# Fitting a minibinder to a bacterial amino acid-binding protein

The site on this bacterial amino acid-binding protein posed a problem of mixed chemistry. Its strands exposed aromatic and aliphatic side chains among charged and polar ones, so a binder had to cover nonpolar surface without leaving buried polar groups unpaired.

Target sequence: MKVKQISVFLENKIGHVRMVTDELTKANLNLRAISLADSKDFGILRMVVEDPERAHAVLRAANHAVKETDVIAVEVPDHPGGLSDLLKTMEGCGVNIEYMYSVLERKSDKAVIILRVENTDEVIESLKNQKLRLLSSKEVYGVL

Starting minibinder, 63 residues: SLEDYVKFPMTPEVKKLFDEVARRTQGHPELRAIFEAGLKEGIFPSNPILFRIANKFMEVLNR

Backbone model:
Amino acid sequence: MKVKQISVFLENKIGHVRMVTDELTKANLNLRAISLADSKDFGILRMVVEDPERAHAVLRAANHAVKETDVIAVEVPDHPGGLSDLLKTMEGCGVNIEYMYSVLERKSDKAVIILRVENTDEVIESLKNQKLRLLSSKEVYGVL
Amino acid sequence: SLEDYVKFPMTPEVKKLFDEVARRTQGHPELRAIFEAGLKEGIFPSNPILFRIANKFMEVLNR
Repeated sequence: MKVKQISVFLENKIGHVRMVTDELTKANLNLRAISLADSKDFGILRMVVEDPERAHAVLRAANHAVKETDVIAVEVPDHPGGLSDLLKTMEGCGVNIEYMYSVLERKSDKAVIILRVENTDEVIESLKNQKLRLLSSKEVYGVL
Repeated sequence: SLEDYVKFPMTPEVKKLFDEVARRTQGHPELRAIFEAGLKEGIFPSNPILFRIANKFMEVLNR
């Protein structure tokens, strides 16, 4: 139930995000989700990529500061209140969400939310008893 | 402390630079926040990488 995120530390300069996505394109690796957390001078590019071990290796070989990070993926109904119900459930379990972002477009009445939480194994266990659909890494990478 | 996020032994030269960045960013909330986020996420996993990134921070701090 843990999904691997690829995190890349970047200078906030024109073309730097594209340099990363170009490396993934050269390696024929599909991007499932992307988020940029930035400041004036720097940013952290967070991605869910097909074959995260190979994505990591490719980006390290290109001299990027890169790390695999454990995240979870939750399927929510794609209608008003779907995300709010997820957040209420997470709060009810005492789970702090450090950040979240959505998976790129799917043809479905469901949305997939990527969530970074502390103590990922404990959170997964806490959520097992809730009405939430956690996706496996196969489901996240295989869903197009 | 920020050093608690570093999960490898820093060389003396890297630690000196790291400590300077940690000190200098105390007056720069945005730089502090993004440096801390990178450390917490483990994106600087080795002495060469942390040294390179810390030098980038010093370049910004010295403007």

All structures and binding outcomes here were predicted by computation, and none was measured. Substitutions always refer to the binder, and target residues are labelled as such.

## Variant 1

With Glu3Leu/Ile43Leu/Ile53Tyr in place, predicted binding was stronger than for the starting design. Loop residue Leu43 kept isoleucine's contacts with target Ser7, Phe9, Ile44 and Val66, and exchanged target Ala65 for Val8 and Lys67. In helix 3, Tyr53 still met target Phe9 and also reached Ala65, while position 3 stayed off the interface. Fuller coverage of the strands plausibly helped, although no substitution was isolated. This became the running best.

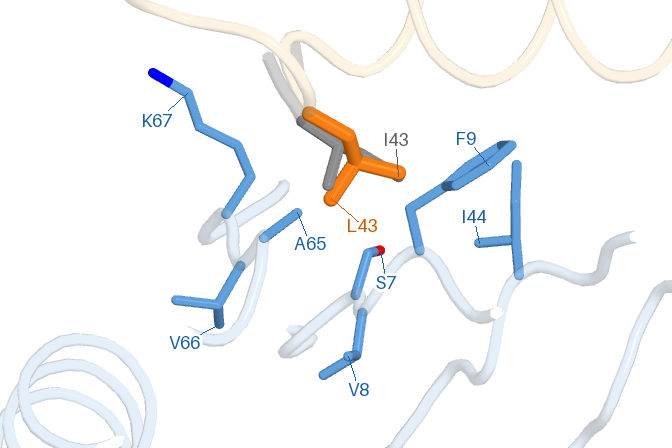
Ile43Leu beside target Val8, Phe9 and Lys67, with the old side chain gray, the new orange and target residues blue. Throughout, dashed lines are the polar contacts of just the one model drawn; the text goes by what most predictions agree on, which may be fewer bonds.

## Variant 2

In this model, Glu30Phe/Glu41Asp/Phe57Tyr appeared to leave the binder far worse at binding, with no reliable pose. Glu41, in helix 2, had hydrogen-bonded to target Ser7 and paired with target Arg46, partners a shorter aspartate might not reach. Tyr57 added a hydroxyl where phenylalanine had met target Phe9 and Phe42.

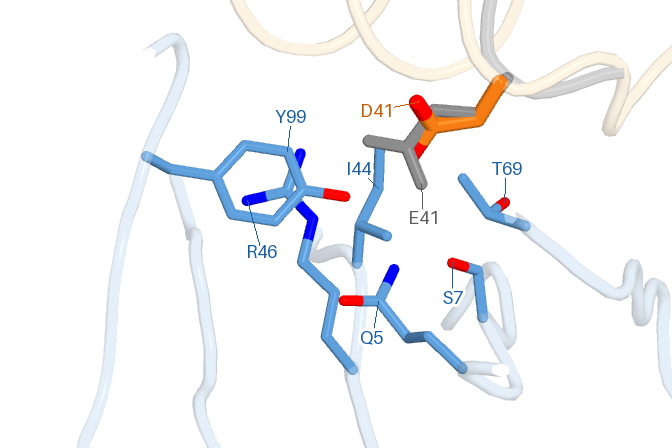
Glu41Asp with target Ser7, Ile44 and Arg46.

## Variant 3

Predicted affinity for Thr25Met/Ser46Glu/Phe51Arg fell far below the running best. None of the original residues had steadily touched the target, and the new pose was uncertain, so contacts did not explain the loss.

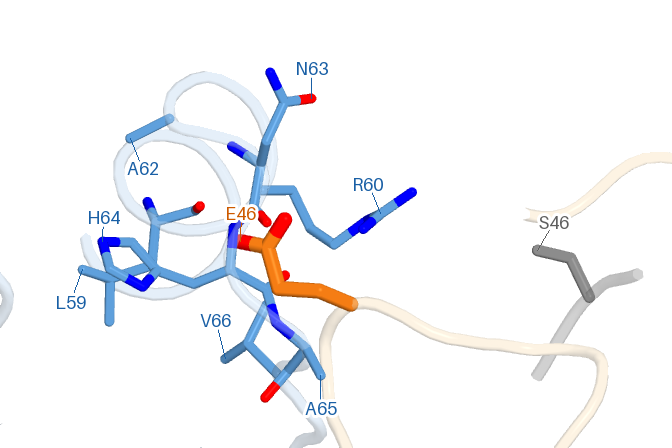
Ser46Glu near target Arg60, overlaid on the earlier pose.

## Variant 4

The expected effect of Ile34Leu/Ala37Gly/Arg52Trp/Tyr53Met was much weaker binding, without a dependable pose. Ile34, in helix 2, had nestled against target Phe9, Ser39, Phe42, Gly43 and Ile44. Leucine's different branching may have fitted poorly, while glycine could have loosened that helix and methionine removed a ring beside target Phe9.

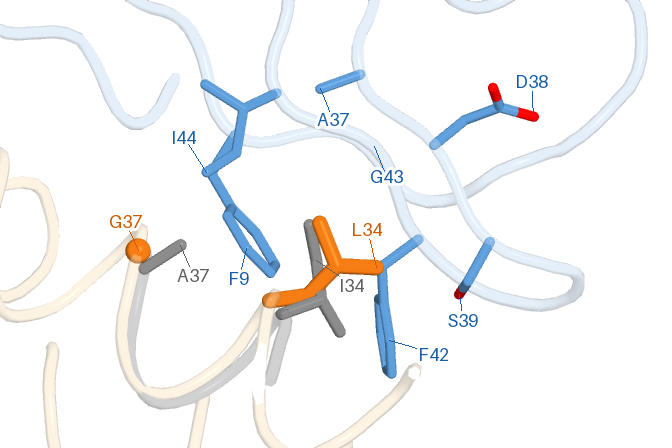
Ile34Leu/Ala37Gly with target Phe9, Phe42 and Ile44.

## Variant 5

With Ser46Glu/Leu50Phe/Phe51Arg in place, predicted binding about matched the running best, which was retained. Unlike serine, loop residue Glu46 formed a salt bridge with target Arg60; positions 50 and 51 remained without steady contacts. Binder Ile49 gained packing against target Ala65, and Tyr53 a hydrogen bond to the target Phe9 backbone, without net benefit. The two substitutions shared with variant 3 cast suspicion on Thr25Met there.

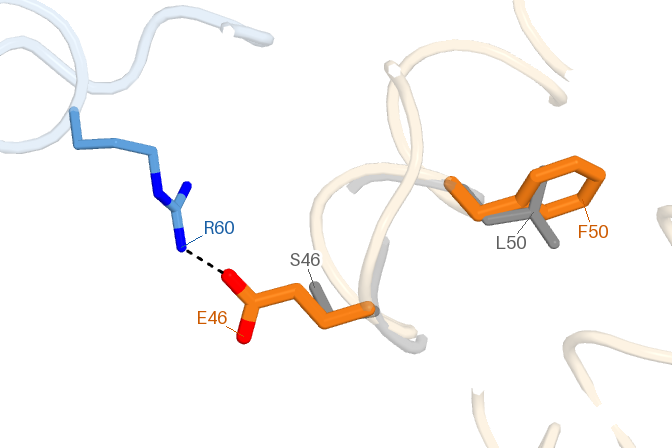
Ser46Glu/Leu50Phe with target Arg60.

## Variant 6

As modelled, Ile34Tyr/Gly38Ser/Leu43Gln/Arg63Ile made a far poorer binder, whose placement was unresolved. Tyrosine and serine may have crowded the surface around target Phe9 and Ile44. Glutamine made a packing position polar, and isoleucine could not preserve Arg63's salt bridge to target Asp41.

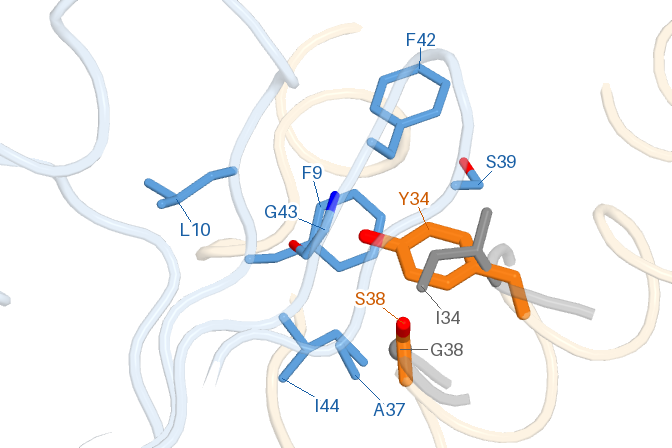
Ile34Tyr/Gly38Ser near target Phe9 and Ile44, overlaid on the earlier pose.

## Variant 7

Computed affinity for Ile34Leu/Glu41Tyr/Tyr53Asn declined sharply, and no convincing complex emerged. Tyr41 lacked the charge that had complemented target Arg46, while the small, polar Asn53 probably covered target Phe9 less well than tyrosine had.

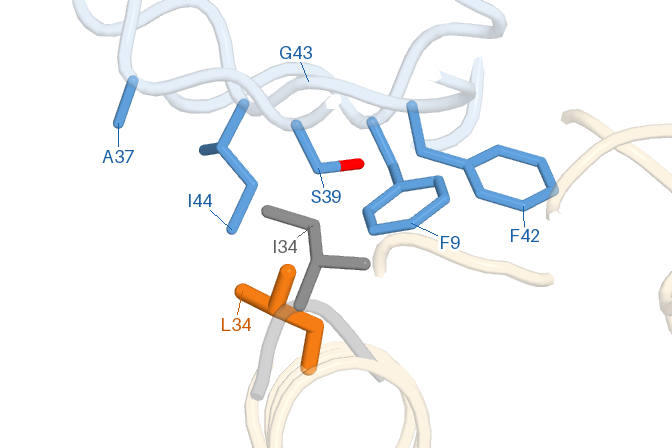
Ile34Leu near target Phe9 and Phe42, overlaid on the earlier pose.

## Variant 8

The predicted effect of Glu30Leu/Leu31Met/Phe57Arg/Arg63Phe was far weaker binding, with uncertain geometry. Phe57, in helix 3, had rested against target Phe9 and Phe42, where burying arginine would probably be costly. Phe63 offered target Asp41 no countercharge.

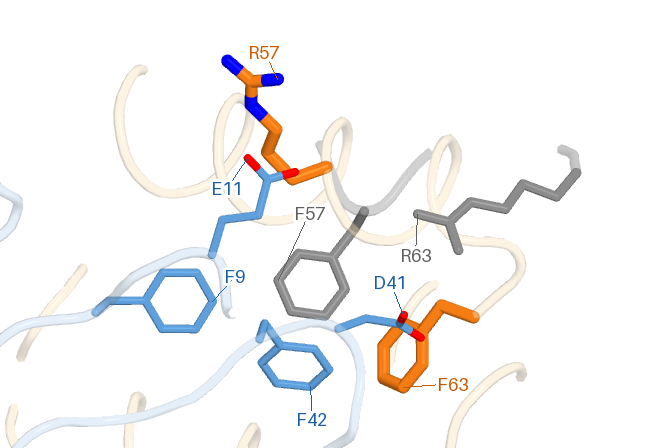
Phe57Arg/Arg63Phe with target Phe9, Asp41 and Phe42.

## Variant 9

With Ala37Val/Glu41Ala/Phe57Ala in place, modelled binding was much weaker and the pose unsettled. The alanines removed both the carboxylate facing target Arg46 and the ring against target Phe9 and Phe42. Enlarging position 37, which had only grazed target Ile44, apparently could not compensate.

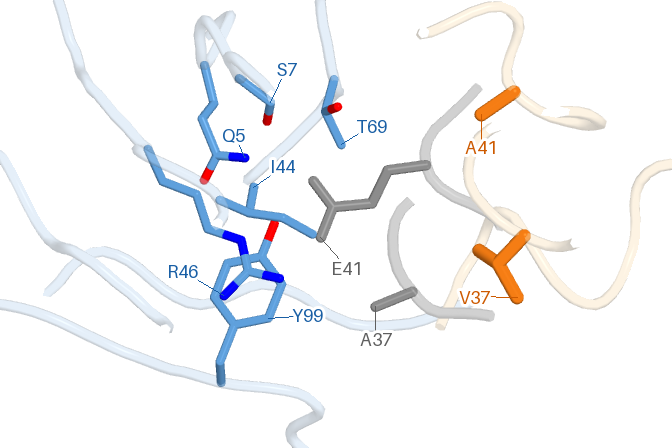
Ala37Val/Glu41Ala near target Ile44 and Arg46, overlaid on the earlier pose.

## Variant 10

In this model, Phe44Thr/Phe57Ser/Val60Arg left the binder much worse at binding and without a trustworthy position. Both phenylalanines had touched target Phe9, which small hydroxyl-bearing residues would probably leave exposed. Arginine also replaced a compact contact with target Asp41 and Phe42.

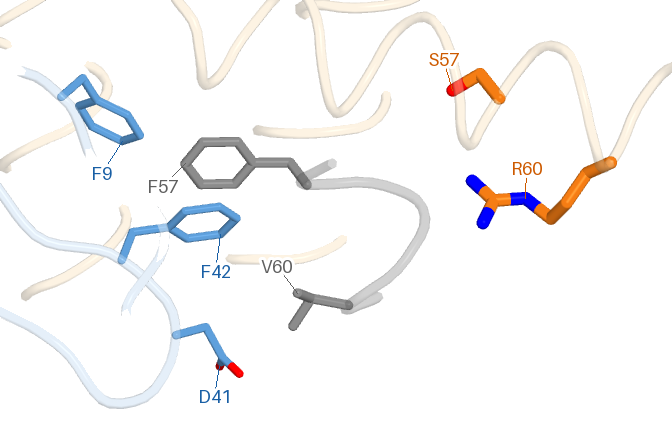
Phe57Ser/Val60Arg near target Phe9, Asp41 and Phe42, overlaid on the earlier pose.

## Variant 11

Predicted affinity for Glu30Tyr/Gly38Pro/Arg52Tyr dropped steeply, leaving no clear binding mode. Proline, which lacks a backbone amide hydrogen, may have distorted helix 2 beside target Phe9 and Ile44. Tyrosine may also have forfeited Arg52's hydrogen bond to the target Asn63 backbone.

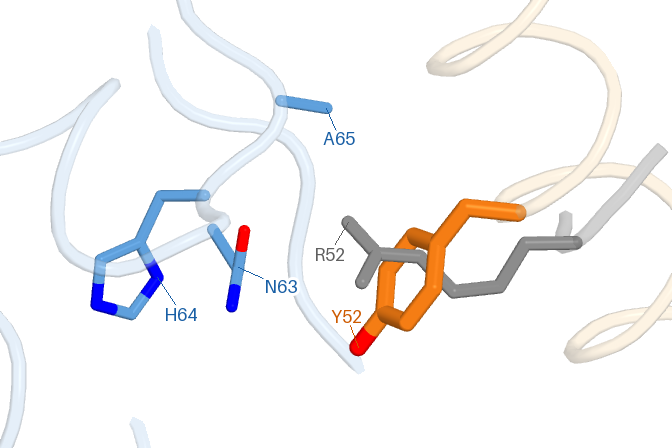
Arg52Tyr with target Asn63, His64 and Ala65.

## Variant 12

Leu31Met/Lys40Tyr/Glu41Gln/Leu43Val was expected to weaken binding greatly, and gave no reliable complex. It removed the charges pairing binder Lys40 with target Glu98 and Glu118, and binder Glu41 with target Arg46. Valine probably also spanned less of the strands than Leu43 had.

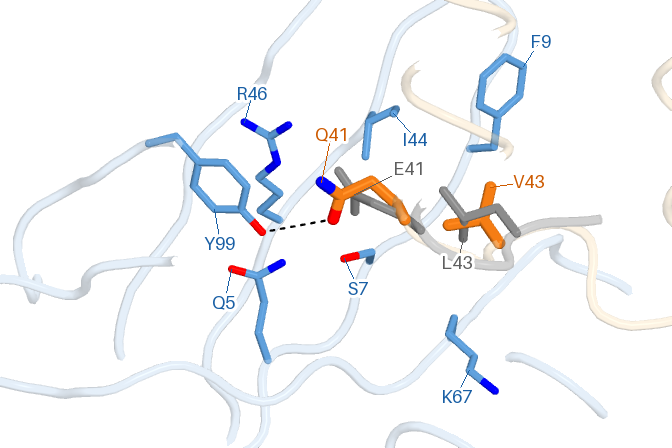
Glu41Gln/Leu43Val with target Ser7, Phe9 and Arg46.

## Variant 13

With Leu31Arg/Lys40Leu/Arg63Val in place, computed binding was far weaker and the arrangement doubtful. Arginine put a charge where Leu31, in helix 2, had met target Phe42, while two salt-bridging residues became nonpolar. Either mismatch could have contributed.

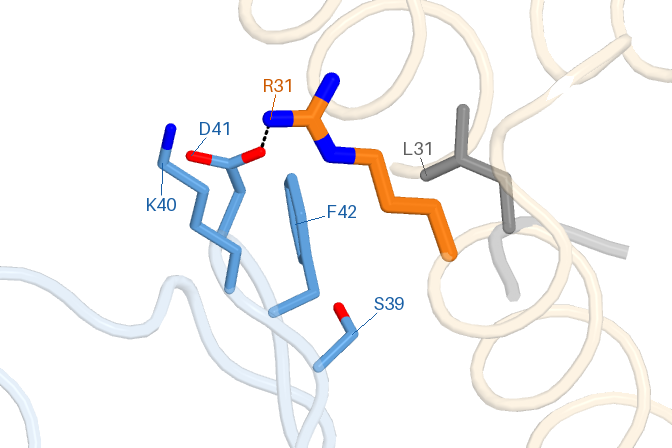
Leu31Arg with target Asp41 and Phe42.

## Variant 14

As modelled, Leu43Tyr/Ile49Glu/Phe57Val produced a much poorer binder that could not be placed confidently. Tyrosine may have been too bulky for leucine's seat on the strands, and valine too small to span target Phe9 and Phe42. Ile49 had only brushed target Arg60 and Ala65.

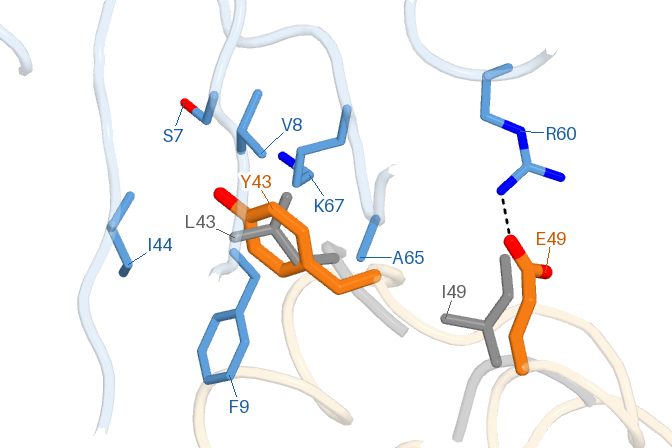
Leu43Tyr/Ile49Glu with target Phe9, Arg60 and Ala65.

## Variant 15

Computed affinity for Glu30Met/Leu31Val/Glu41Phe/Phe57Met showed a large decline, with no settled pose. Phenylalanine could not reproduce Glu41's polar bonds to target Ser7 and Arg46, and the changes at 31 and 57 probably disturbed packing around target Phe42.

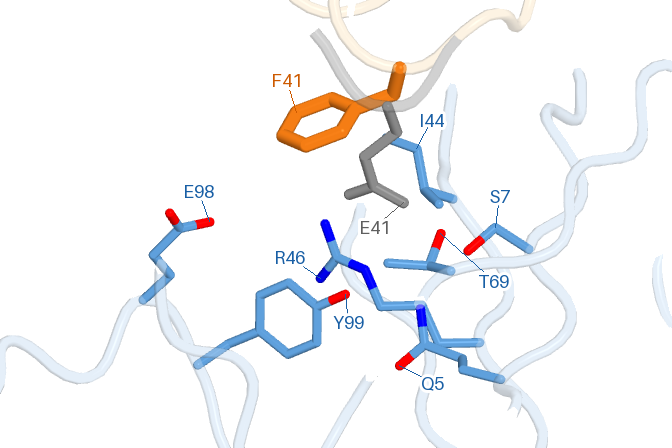
Glu41Phe near target Ser7 and Arg46, overlaid on the earlier pose.

## Variant 16

The predicted effect of Leu31Met/Lys40Glu/Lys56Gly/Phe57Leu was much weaker binding. Glu40 put a like charge near target Glu98, formerly a salt-bridge partner, and Gly56 lost lysine's bridge to target Glu11. Met31 gave up target Phe42, which Leu57 kept while losing target Phe9. Binder Arg63 also parted from target Asp41. These losses apparently outweighed new contacts from binder Ile49 and Tyr53.

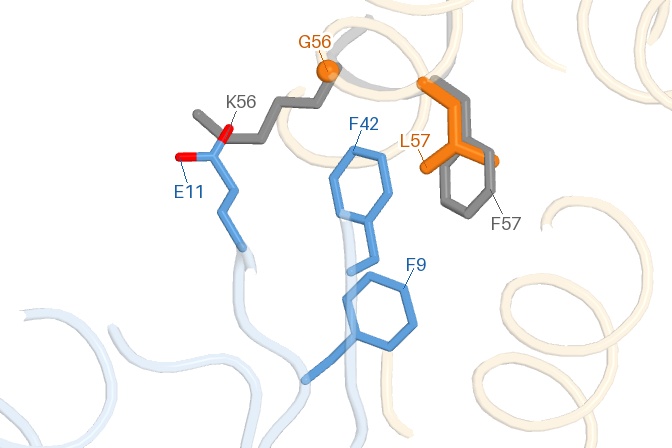
Lys56Gly/Phe57Leu with target Phe9, Glu11 and Phe42.

## Variant 17

With Ala22Val/Pro45Gln/Ser46Glu/Asn47Glu in place, predicted binding was stronger, and this became the running best. None of these positions had steadily contacted the target, and only Glu46 now did, pairing with target Arg60. Binder Ile49 reached target Ala65 and Tyr53 hydrogen-bonded to the target Phe9 backbone, while binder Lys40 lost target Glu118. Variant 5 had gained the same contacts without improving, so they alone did not explain the result. A change in the binder's loop conformation or stability may have contributed.

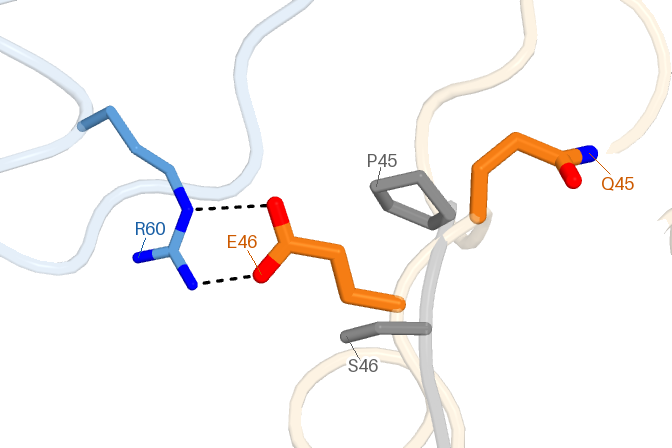
Pro45Gln/Ser46Glu with target Arg60.

## Variant 18

In this model, Ile34Val/Phe44Arg/Ile49Val/Phe57Leu bound far worse than the new running best and lacked a credible pose. Three packing residues shrank, and arginine replaced a ring touching target Phe9, probably eroding the nonpolar interface.

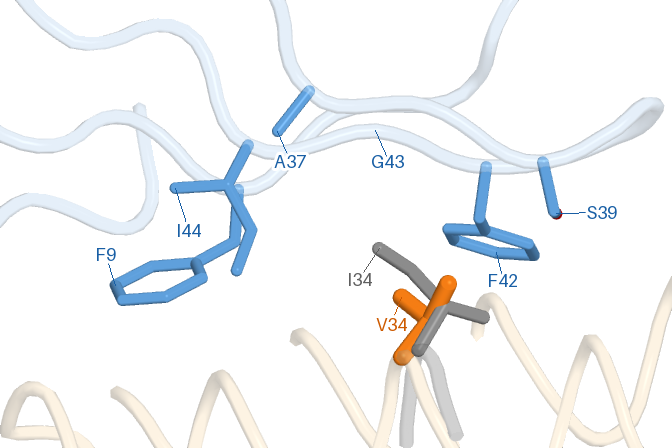
Ile34Val with target Phe9, Phe42 and Ile44.

## Variant 19

Predicted affinity for Gly38Phe/Glu46Tyr/Val60Arg fell far below the running best. Where glycine had made only glancing contact, Phe38 pressed against target Phe9, Phe42, Gly43 and Ile44. Binder Arg60 kept valine's contacts and added a salt bridge to target Asp41, but Tyr46 lost the bridge to target Arg60. Binder Ile34 no longer packed against target Phe9, Leu43 left target Lys67, and Tyr53 lost its hydrogen bond, suggesting that the added bulk displaced existing contacts.

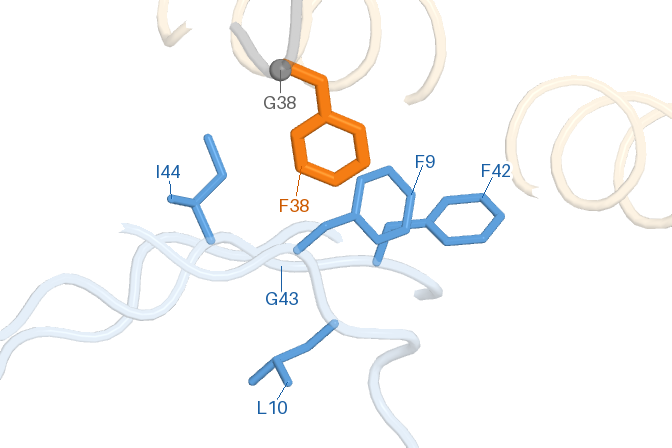
Gly38Phe with target Phe9, Phe42 and Ile44.

## The resulting design

The best design was variant 17, which also carried the substitutions of variant 1. It was predicted to bind far better than the start, with a confidently modelled interface.

Final sequence: SLLDYVKFPMTPEVKKLFDEVVRRTQGHPELRAIFEAGLKEGLFQEEPILFRYANKFMEVLNR

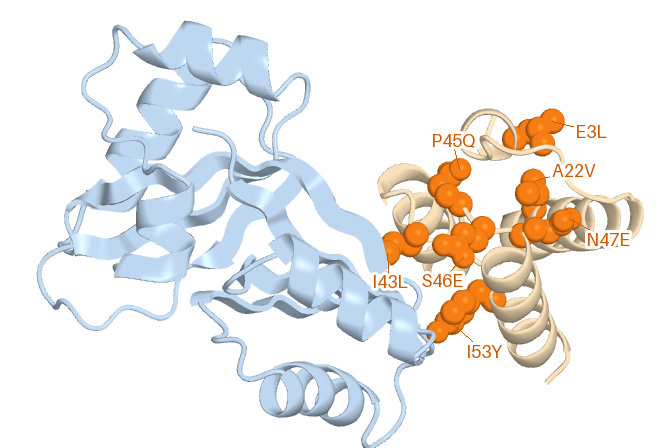
The final complex, with the target pale blue, the binder pale orange and side chains differing from the start as orange spheres.

## What the target asked of a binder

The predictions favored a closely fitted nonpolar center over target Phe9, Phe42 and Ile44. The binder supplied aliphatic side chains at 31, 34, 43 and 60 and aromatic rings at 44, 53 and 57, with Tyr53 also bonding to the target backbone. Around this center they favored complementary charges: binder Glu41, Lys56 and Arg63 opposite target Arg46, Glu11 and Asp41, respectively. Glu41 also hydrogen-bonded to target Gln5, Ser7 and Tyr99. Glu46 suited target Arg60 but did not guarantee a gain.

Because substitutions came in groups, individual requirements remained inferences. Even so, the predictions consistently disfavored variants that replaced binder Ile34, Glu41 or Phe57, enlarged Gly38, or removed the positive charges facing the target's acidic residues.